# A nanobody against a Variovorax anti-sigma factor antagonist

The site on this Variovorax anti-sigma factor antagonist posed a familiar chemical problem. Its helices exposed leucine, isoleucine and methionine close to charged side chains, so a binder had to cover a greasy surface without stranding the neighboring charges. Every structure and effect described here was predicted by computer, not measured.

Target sequence: MEISSQTEGTHVLVINLREDNLDASNVAEFKETVLALIQPYAHVVLDLTGVKFIDSSGLGAMILCLRQLNARQGDIRLCNLSVTVLALFELMRMNRVFNIHSSREAAVASFG

Starting nanobody: QVQLVESGGGLVQAGGSLRLSCAASGYTDNIFEEGWYRQAPGKERELVAGILLFFGVTYYADSVKGRFTISRDNAKNTVYLQMNSLKPEDTAVYYCAALRPGGRLKDYWGQGTQVTVSS

The predicted pose of the binder on its target:
């Protein structure tokens, strides 16, 4: 599983998931890697460029990350969802759970 | 007014089981998710488990996966945490939370129930 990250400004961690999917096949590695990366941060952007499919286990892992950050008054915000993934999120009302942006720049700017 | 009342905490020996309950009242239509959090002395509050009300999607912290199970009785507006194979490190105050859309800092919380696991 390819995951990269970089800090934008002084306070925002941007994580790039470089996989076609987030599902049961790779969700354990996603959780382990991402939960470790976000530990010193409160403000995280998850860039989903190239992700074409997310199943229920993948969604659960994303919510786990969100709620870990929320417990310390942080947030994880999403950007670059494909049309297909965005439609799935809207069907499942995940656009009410996550703060979603059309671009990385917009997501980073949303933290101020 | 939303109220969450936890129950089922107590003292138990390592390897034992407890079932926590969270009875909810006063919900509006904007609650999408319920969860259990815990806070041990001197530590930050951490997520334990959560459940989406509409889809039944559950999620767990790695430290409790396979040992704890979250479930919900929709007729009673009650969420449960079945805790099996308890360890001393599970000792904490356990909080029930009702989570709102966009309300990251405005979620509803119970007052907590103490769980103590003795070795």
């Amino acid at each position: 599983m390819e995951i990269s990250s970089q800090t934008e400004g002084t306070h925002v961690l941007v994580i790039n998931l470089r996989e076609d999917n987030l599902d049961a096949s790779n969700v354990a590695e996603f959780k382990e890697t991402v939960l470790a990366l976000i530990q010193p941060y409160a403000h995280v952007v998850l860039d989903l460029t190239g992700v074409k499919f997310i199943d229920s286990s993948g969604l659960g892992a994303m919510i786990l990350c969100l709620r870990q950050l929320n417990a310390r008054q942080g947030d994880i915000r999403l950007c670059n969802l494909s049309v297909t993934v965005l439609a799935l999120f809207e069907l499942m009302r995940m656009n009410r759970v996550f703060n979603i942006h059309s671009s990385r720049e917009a997501a980073v700017a949303s933290f101020g | 007014q939303v109220q969450l009342v936890e129950s089922g905490g107590g003292l138990v020996q390592a390897g034992g089981s407890l079932r926590l309950s969270c009875a909810a009242s006063g919900y509006t239509d904007n609650i999408f998710e319920e969860g259990w959090y815990r806070q041990a002395p001197g530590k930050e509050r951490e997520l334990v488990a959560g459940i989406l009300l509409f889809f039944g999607v559950t999620y767990y912290a790695d430290s409790v996966k396979g040992r704890f199970t979250i479930s919900r009785d929709n007729a009673k507006n009650t969420v449960y945490l079945q805790m099996n194979s308890l360890k001393p490190e599970d000792t904490a105050v356990y909080y029930c939370a009702a989570l709102r859309p966009g309300g990251r800092l405005k979620d509803y919380w119970g007052q907590g129930t103490q769980v103590t696991v003795s070795s």

Numbering runs sequentially along each chain, not by an antibody scheme. At the start, the nanobody's Tyr59 lay across target Gly60, Ile63, Leu64 and Arg67. Its Glu33 formed a salt bridge with that arginine, and its Leu99 packed against it.

## CDR3 and CDR2 on either side of the site

The first mutant changed Pro101 to Glu and Arg104 to Lys in CDR3, and predicted binding worsened. The proline had rested on target Arg96, while the arginine only grazed target Asn70. The mutant could not be placed reliably, leaving the cause unclear, and the starting design remained the current lead.

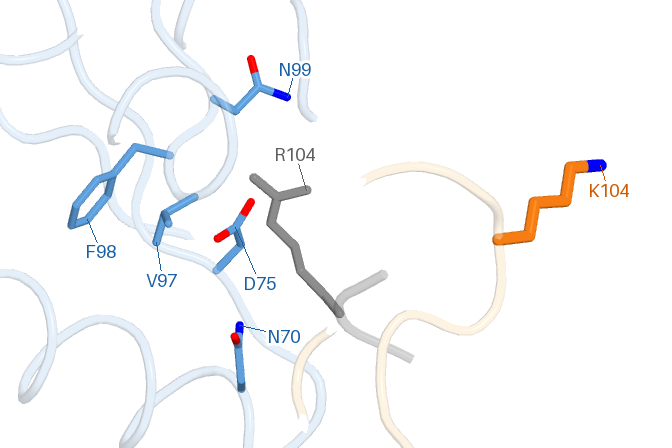
Arg104 to Lys, overlaid on the earlier pose near target Asn70 and Asp75, with the old side chain gray, the new one orange and target residues blue. These views use one predicted model apiece and draw its polar contacts as dashes; only those that persist from model to model count as bonds in the text.

For Leu52 to Ile, Phe54 to Asp and Val57 to Ile, all in CDR2, the prediction was a gain of affinity. Val57 had skimmed target Ser56 and Gly60, whereas isoleucine, one carbon larger, packed against target Leu59 and plausibly filled the space better. Ile52 kept target Ile63 but gave up Met94, which the binder's Phe32 picked up. Position 54 still only brushed target Arg93. This mutant became the current lead.

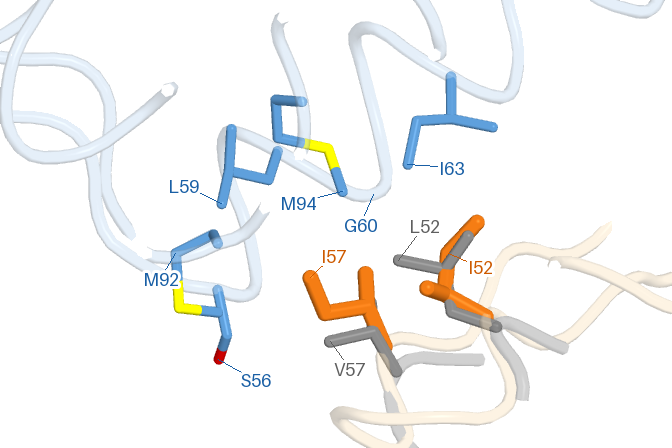
Val57 to Ile and Leu52 to Ile, with target Leu59, Ile63 and Met94.

Asp54 to Gly, Arg104 to Lys and Leu105 to Thr were predicted to weaken binding. In the current lead, Arg104 lay along target Leu66 and Asn70, paired with Asp75 and hydrogen-bonded to the Val97 backbone. The lysine held none of these, which seemed the likeliest cost, since the other two positions had made little contact.

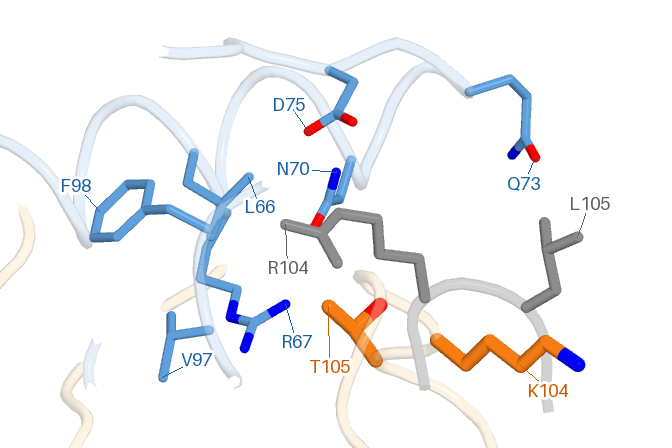
Arg104 to Lys and Leu105 to Thr, with target Leu66, Asn70, Asp75 and Val97.

With Asp54 to Glu, Tyr59 to Gln and Arg104 to Ile, modelled binding worsened sharply. No dependable pose emerged, but the substitutions removed both the ring covering the target helix around Ile63 and the positive charge facing target Asp75.

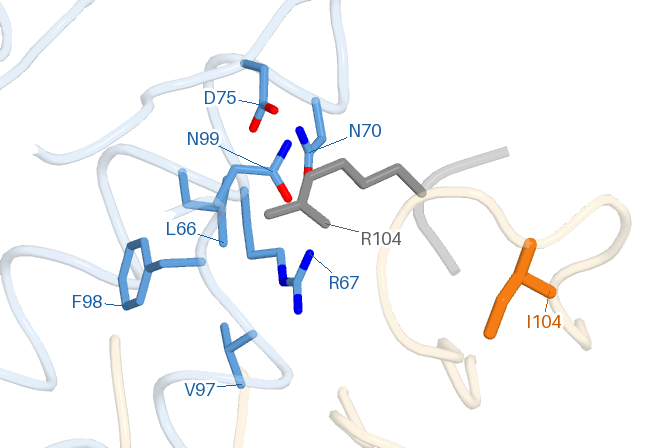
Arg104 to Ile, overlaid on the earlier pose beside target Asn70 and Asp75.

Arg104 to Lys together with Lys106 to Phe gave a predicted gain of affinity. Here Lys104 kept target Asn70 and the Asp75 salt bridge without the arginine's close approach to target Arg67, perhaps easing repulsion. Phe106 brushed Arg67 where lysine had made no lasting contact, and framework Asp62 gained a salt bridge to target Lys31. Lys104 had also appeared in two losing mutants, so its value seemed to depend on context. Both substitutions were carried forward.

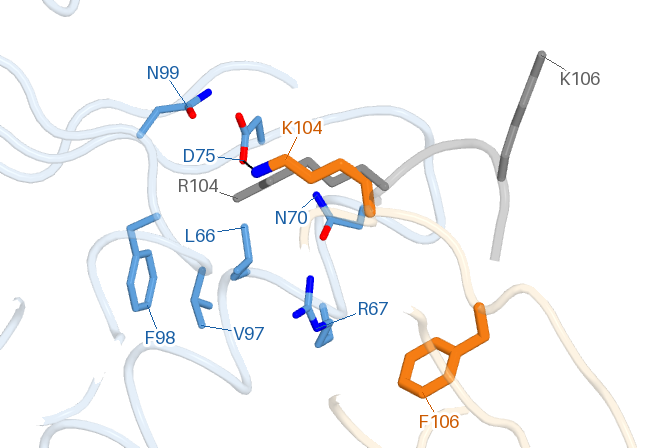
Arg104 to Lys and Lys106 to Phe, with target Arg67, Asn70 and Asp75.

On prediction, Asp54 to Glu, Ile57 to Leu and Leu105 to Pro made binding weaker. Glu54 preserved the salt bridge that Asp54 now made with target Arg93. Leu57, however, lost the isoleucine's packing on target Leu59, Met92 and Met94, suggesting that branching mattered as well as hydrophobicity. Lys104 also let go of target Asp75, possibly because the adjacent proline constrained the loop.

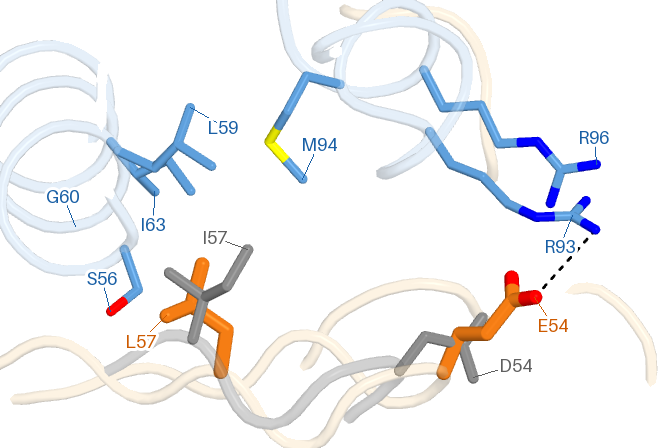
Ile57 to Leu and Asp54 to Glu, with target Leu59, Arg93 and Met94.

When Asp54 went to Asn, Gly102 to Trp and Phe106 to Glu, computed binding worsened. Trp102 reached target Asn99 and made a backbone hydrogen bond with Arg96, while Glu106 found no partner. The new contacts apparently did not repay the lost salt bridges from binder positions 54 and 104 to target Arg93 and Asp75.

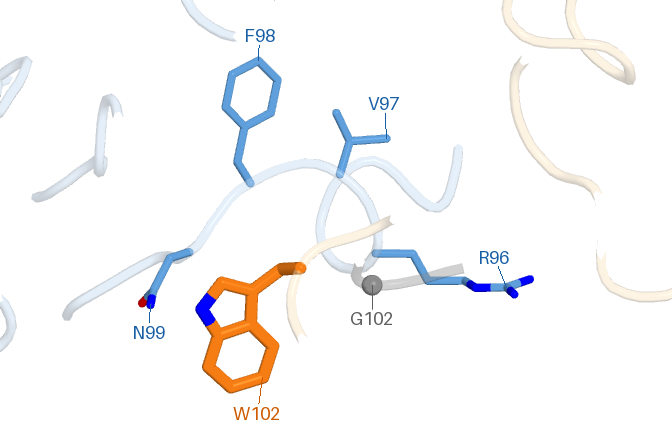
Gly102 to Trp near target Arg96 and Asn99, with the old binder overlaid on the new pose.

## The hydrophobic patch around target Leu59 and Met92

For Phe55 to Tyr, Ile57 to Thr and Phe106 to His, the prediction was a large loss of affinity. Phe55 had packed on target Met92 and Arg93, with Ile57 on the adjoining hydrophobic surface. The mutant's pose was uncertain, but two new hydroxyls would be costly to bury there without partners.

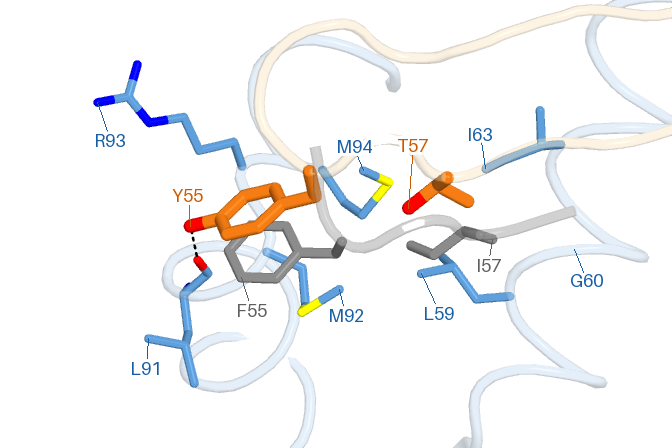
Phe55 to Tyr and Ile57 to Thr, with target Leu59, Met92 and Arg93.

Glu33 to Ile, Phe55 to Val and Ile57 to Val were predicted to make binding much weaker. Again the complex was poorly defined. CDR1 had lost its countercharge for target Arg67, and both CDR2 side chains on target Met92 had shrunk; either could have contributed.

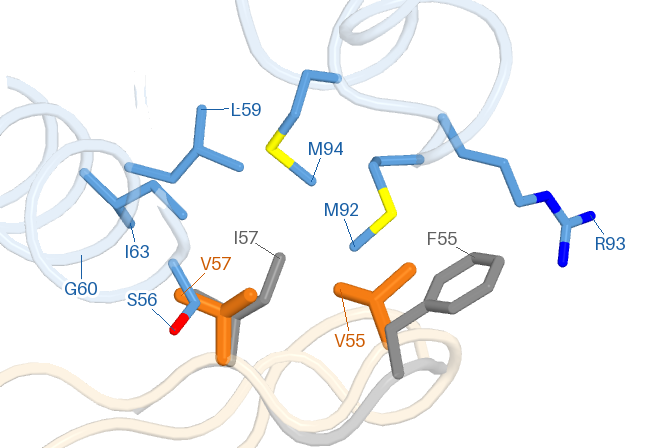
Ile57 to Val and Phe55 to Val, overlaid on the earlier pose by target Leu59 and Met92.

With Phe55 to Leu and Phe106 to Val, predicted binding worsened. Leu55 retained target Met92 but not Arg93, and Val106 lost the light touch on target Arg67. The binder's Ile57 also slipped off both target methionines, which may have loosened the patch.

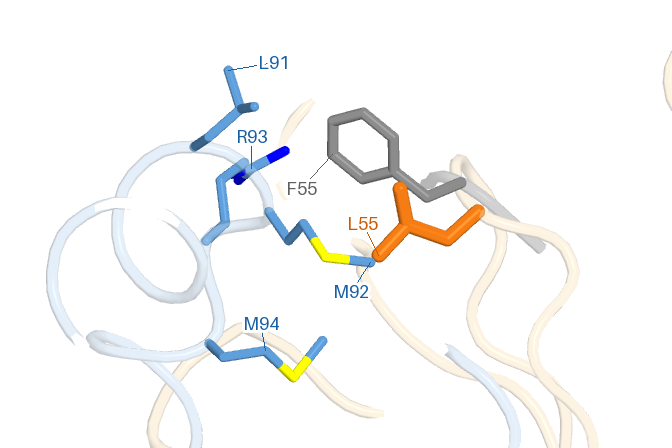
Phe55 to Leu, with target Met92, Arg93 and Met94.

Glu34 to Met, Phe55 to Ile and Gly103 to Ser gave a predicted gain of affinity. Like leucine, Ile55 packed only on target Met92, though this time Ile57 kept Met92 while losing Met94. Position 34 made no stable target contact before or after, and position 103 still just grazed target Arg67. The contacts did not really explain the gain. All three substitutions entered the current lead.

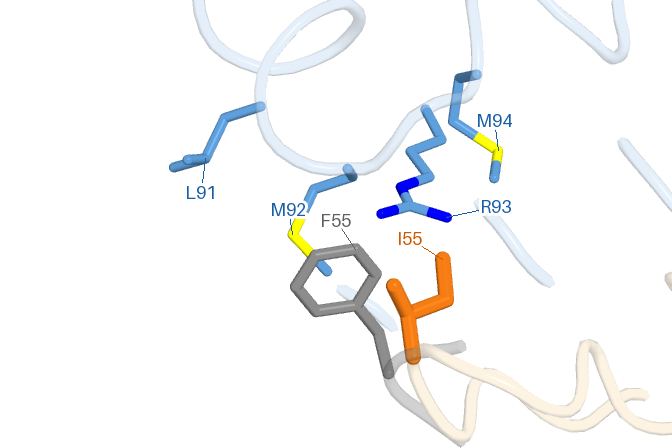
Phe55 to Ile, with target Leu91, Met92 and Arg93.

## The helix bearing target Ile63 and Arg67

Ile57 to Thr, Leu99 to Arg and Leu105 to Ile made modelled binding much weaker. CDR3's Leu99 had packed against target Arg67, and arginine put a like charge there, though it gained a hydrogen bond to the target's Arg96 backbone. Thr57 only skimmed target Leu59 and Met92. Repulsion and looser packing probably outweighed Ile105's firmer contact with target Asn70.

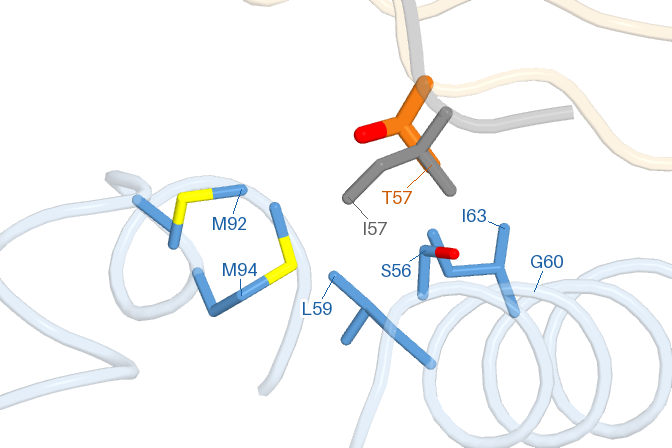
Ile57 to Thr, with target Leu59, Ile63 and Met92.

After Asp54 to Tyr, Ile57 to Val and Leu99 to Phe, computed binding worsened greatly. Phe99 still lay against target Arg67, and Tyr54 merely brushed target Leu91 and Met92. The shorter Val57 no longer packed on target Leu59 and Met92, a likely cost, and framework Tyr60 lost its backbone hydrogen bond to target Lys31.

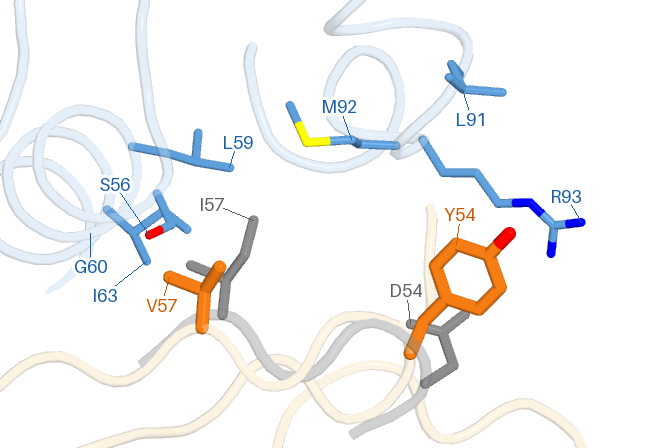
Ile57 to Val and Asp54 to Tyr, with target Leu59, Leu91 and Met92.

For Thr58 to Asp, Tyr59 to Ile and Ser103 to Lys, the predicted outcome was a large loss of affinity. Thr58 and Ser103 had sat lightly against target Gly60 and Arg67, respectively. Without a trustworthy pose, I could only suspect the loss of the broad tyrosine ring, or the new positive charge near that arginine.

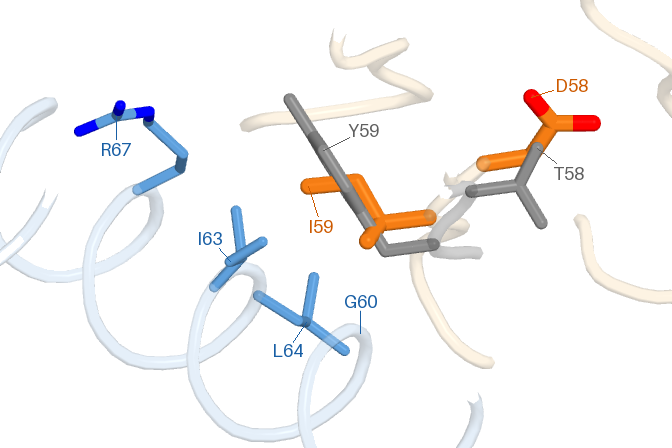
Tyr59 to Ile and Thr58 to Asp, with target Gly60, Ile63, Leu64 and Arg67.

Asp54 to Phe, Leu99 to Ala and Phe106 to Tyr were predicted to weaken binding severely. Phe54 packed on target Met92 and Arg93, where the current lead's aspartate only grazed Arg93. But Ala99 seemed too short to reach target Arg67, Tyr106 made no lasting contact, and the binder's Tyr60 again lost its bond to target Lys31.

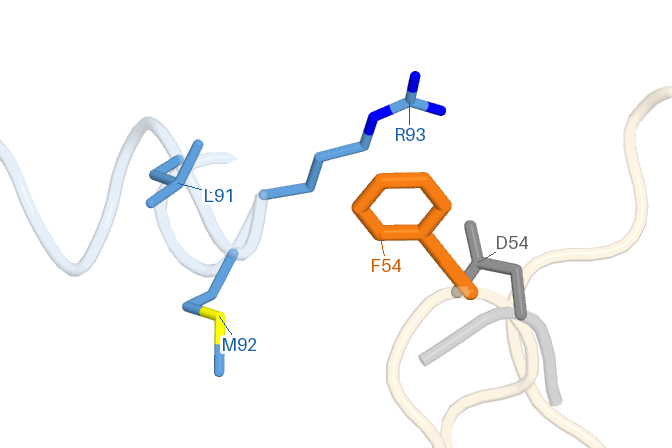
Asp54 to Phe, with target Leu91, Met92 and Arg93.

## From the polar rim to the center

With Asp29 to Ser, Asp54 to Phe and Lys104 to Ser, predicted binding worsened. Position 29 in CDR1 stayed off the target, and Phe54 again covered target Met92 and Arg93. Short, neutral Ser104 could not replace the lysine's salt bridge to target Asp75, a loss the added packing apparently failed to offset.

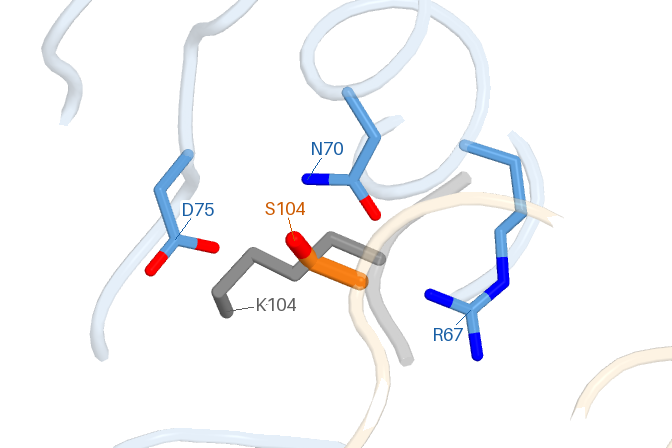
Lys104 to Ser, with target Arg67, Asn70 and Asp75.

Ile52 to Val, Asp54 to Thr and Leu105 to Ile brought a computed loss of affinity. One carbon shorter, Val52 scarcely reached target Ile63, on which isoleucine had packed. That seemed the likeliest cause, as the other two positions had made only glancing contacts.

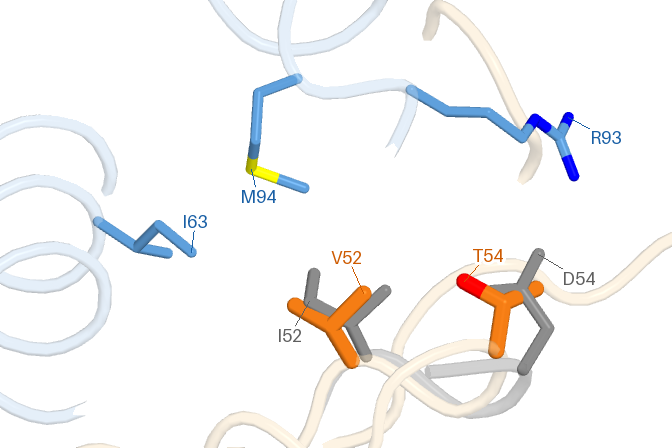
Ile52 to Val and Asp54 to Thr, with target Ile63, Arg93 and Met94.

Phe32 to Trp, Tyr59 to Phe and Ser103 to Gln made predicted binding much weaker. Yet Phe59 kept the tyrosine's partners, Trp32 held target Val97 and added Arg93, and Gln103 still brushed target Arg67. The contacts offered no explanation, so the missing hydroxyl could not be singled out.

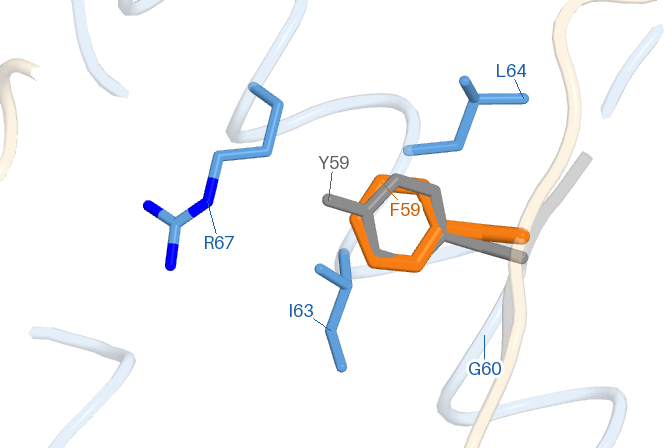
Tyr59 to Phe, with target Gly60, Ile63, Leu64 and Arg67.

With Glu33 to Val, Ile57 to Thr and Ser103 to Gly, modelled binding worsened sharply. The mutant had no well-defined placement. It lacked the acid that paired with target Arg67 and put a hydroxyl where isoleucine had met target Leu59 and Met92, both plausible penalties.

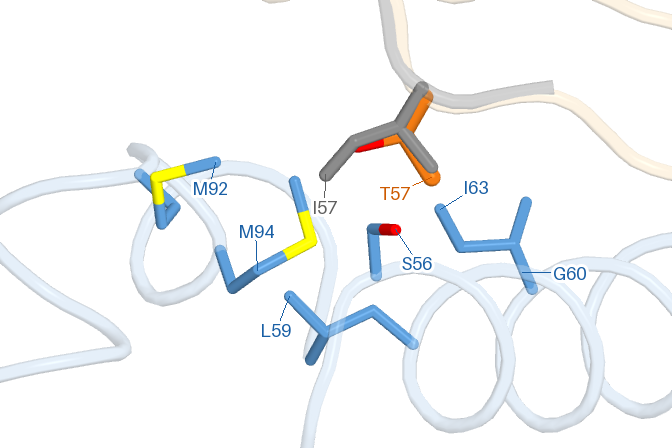
Ile57 to Thr, overlaid on the earlier pose beside target Leu59 and Met92.

## What the target wants from a binder

The best design was the mutant that added Met34, Ile55 and Ser103 to the previously retained Ile52, Asp54, Ile57, Lys104 and Phe106. It was predicted to bind far better than the starting nanobody, with a confidently modelled interface.

Final sequence: QVQLVESGGGLVQAGGSLRLSCAASGYTDNIFEMGWYRQAPGKERELVAGIILDIGITYYADSVKGRFTISRDNAKNTVYLQMNSLKPEDTAVYYCAALRPGSKLFDYWGQGTQVTVSS

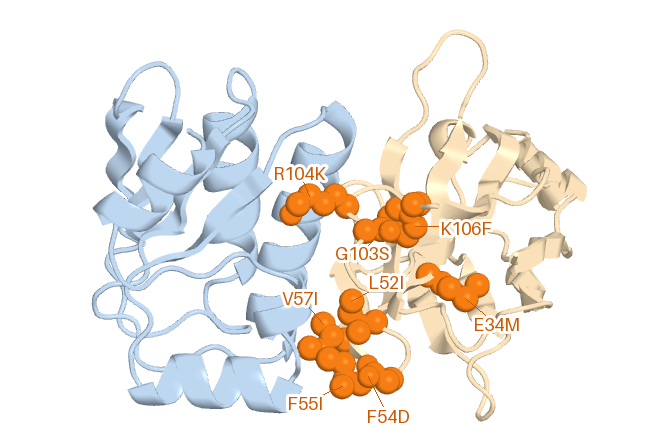
The final complex, with the target pale blue, the binder pale orange and side chains differing from the start as orange spheres.

Because substitutions always came in groups, individual preferences remain inferences. The predictions favored isoleucines at binder positions 52, 55 and 57 to cover target Ile63, Met92 and Leu59, with the binder's Tyr59 lying across the helix and Phe32 on target Val97. Target Arg67 was best served by an acid, Glu33, together with a medium-sized aliphatic neighbor, Leu99. At the edges, the favored design matched charges, pairing binder Lys104 with target Asp75 and binder Asp62 with target Lys31.

The predictions disfavored mutants that shortened Ile52, put a smaller, polar or differently branched residue at 57, replaced Tyr59 or Leu99, or removed the charge at 33 or 104. Extra aromatic contacts at binder positions 32, 54 or 102 never sufficed to improve predicted binding in the mutants that gained them.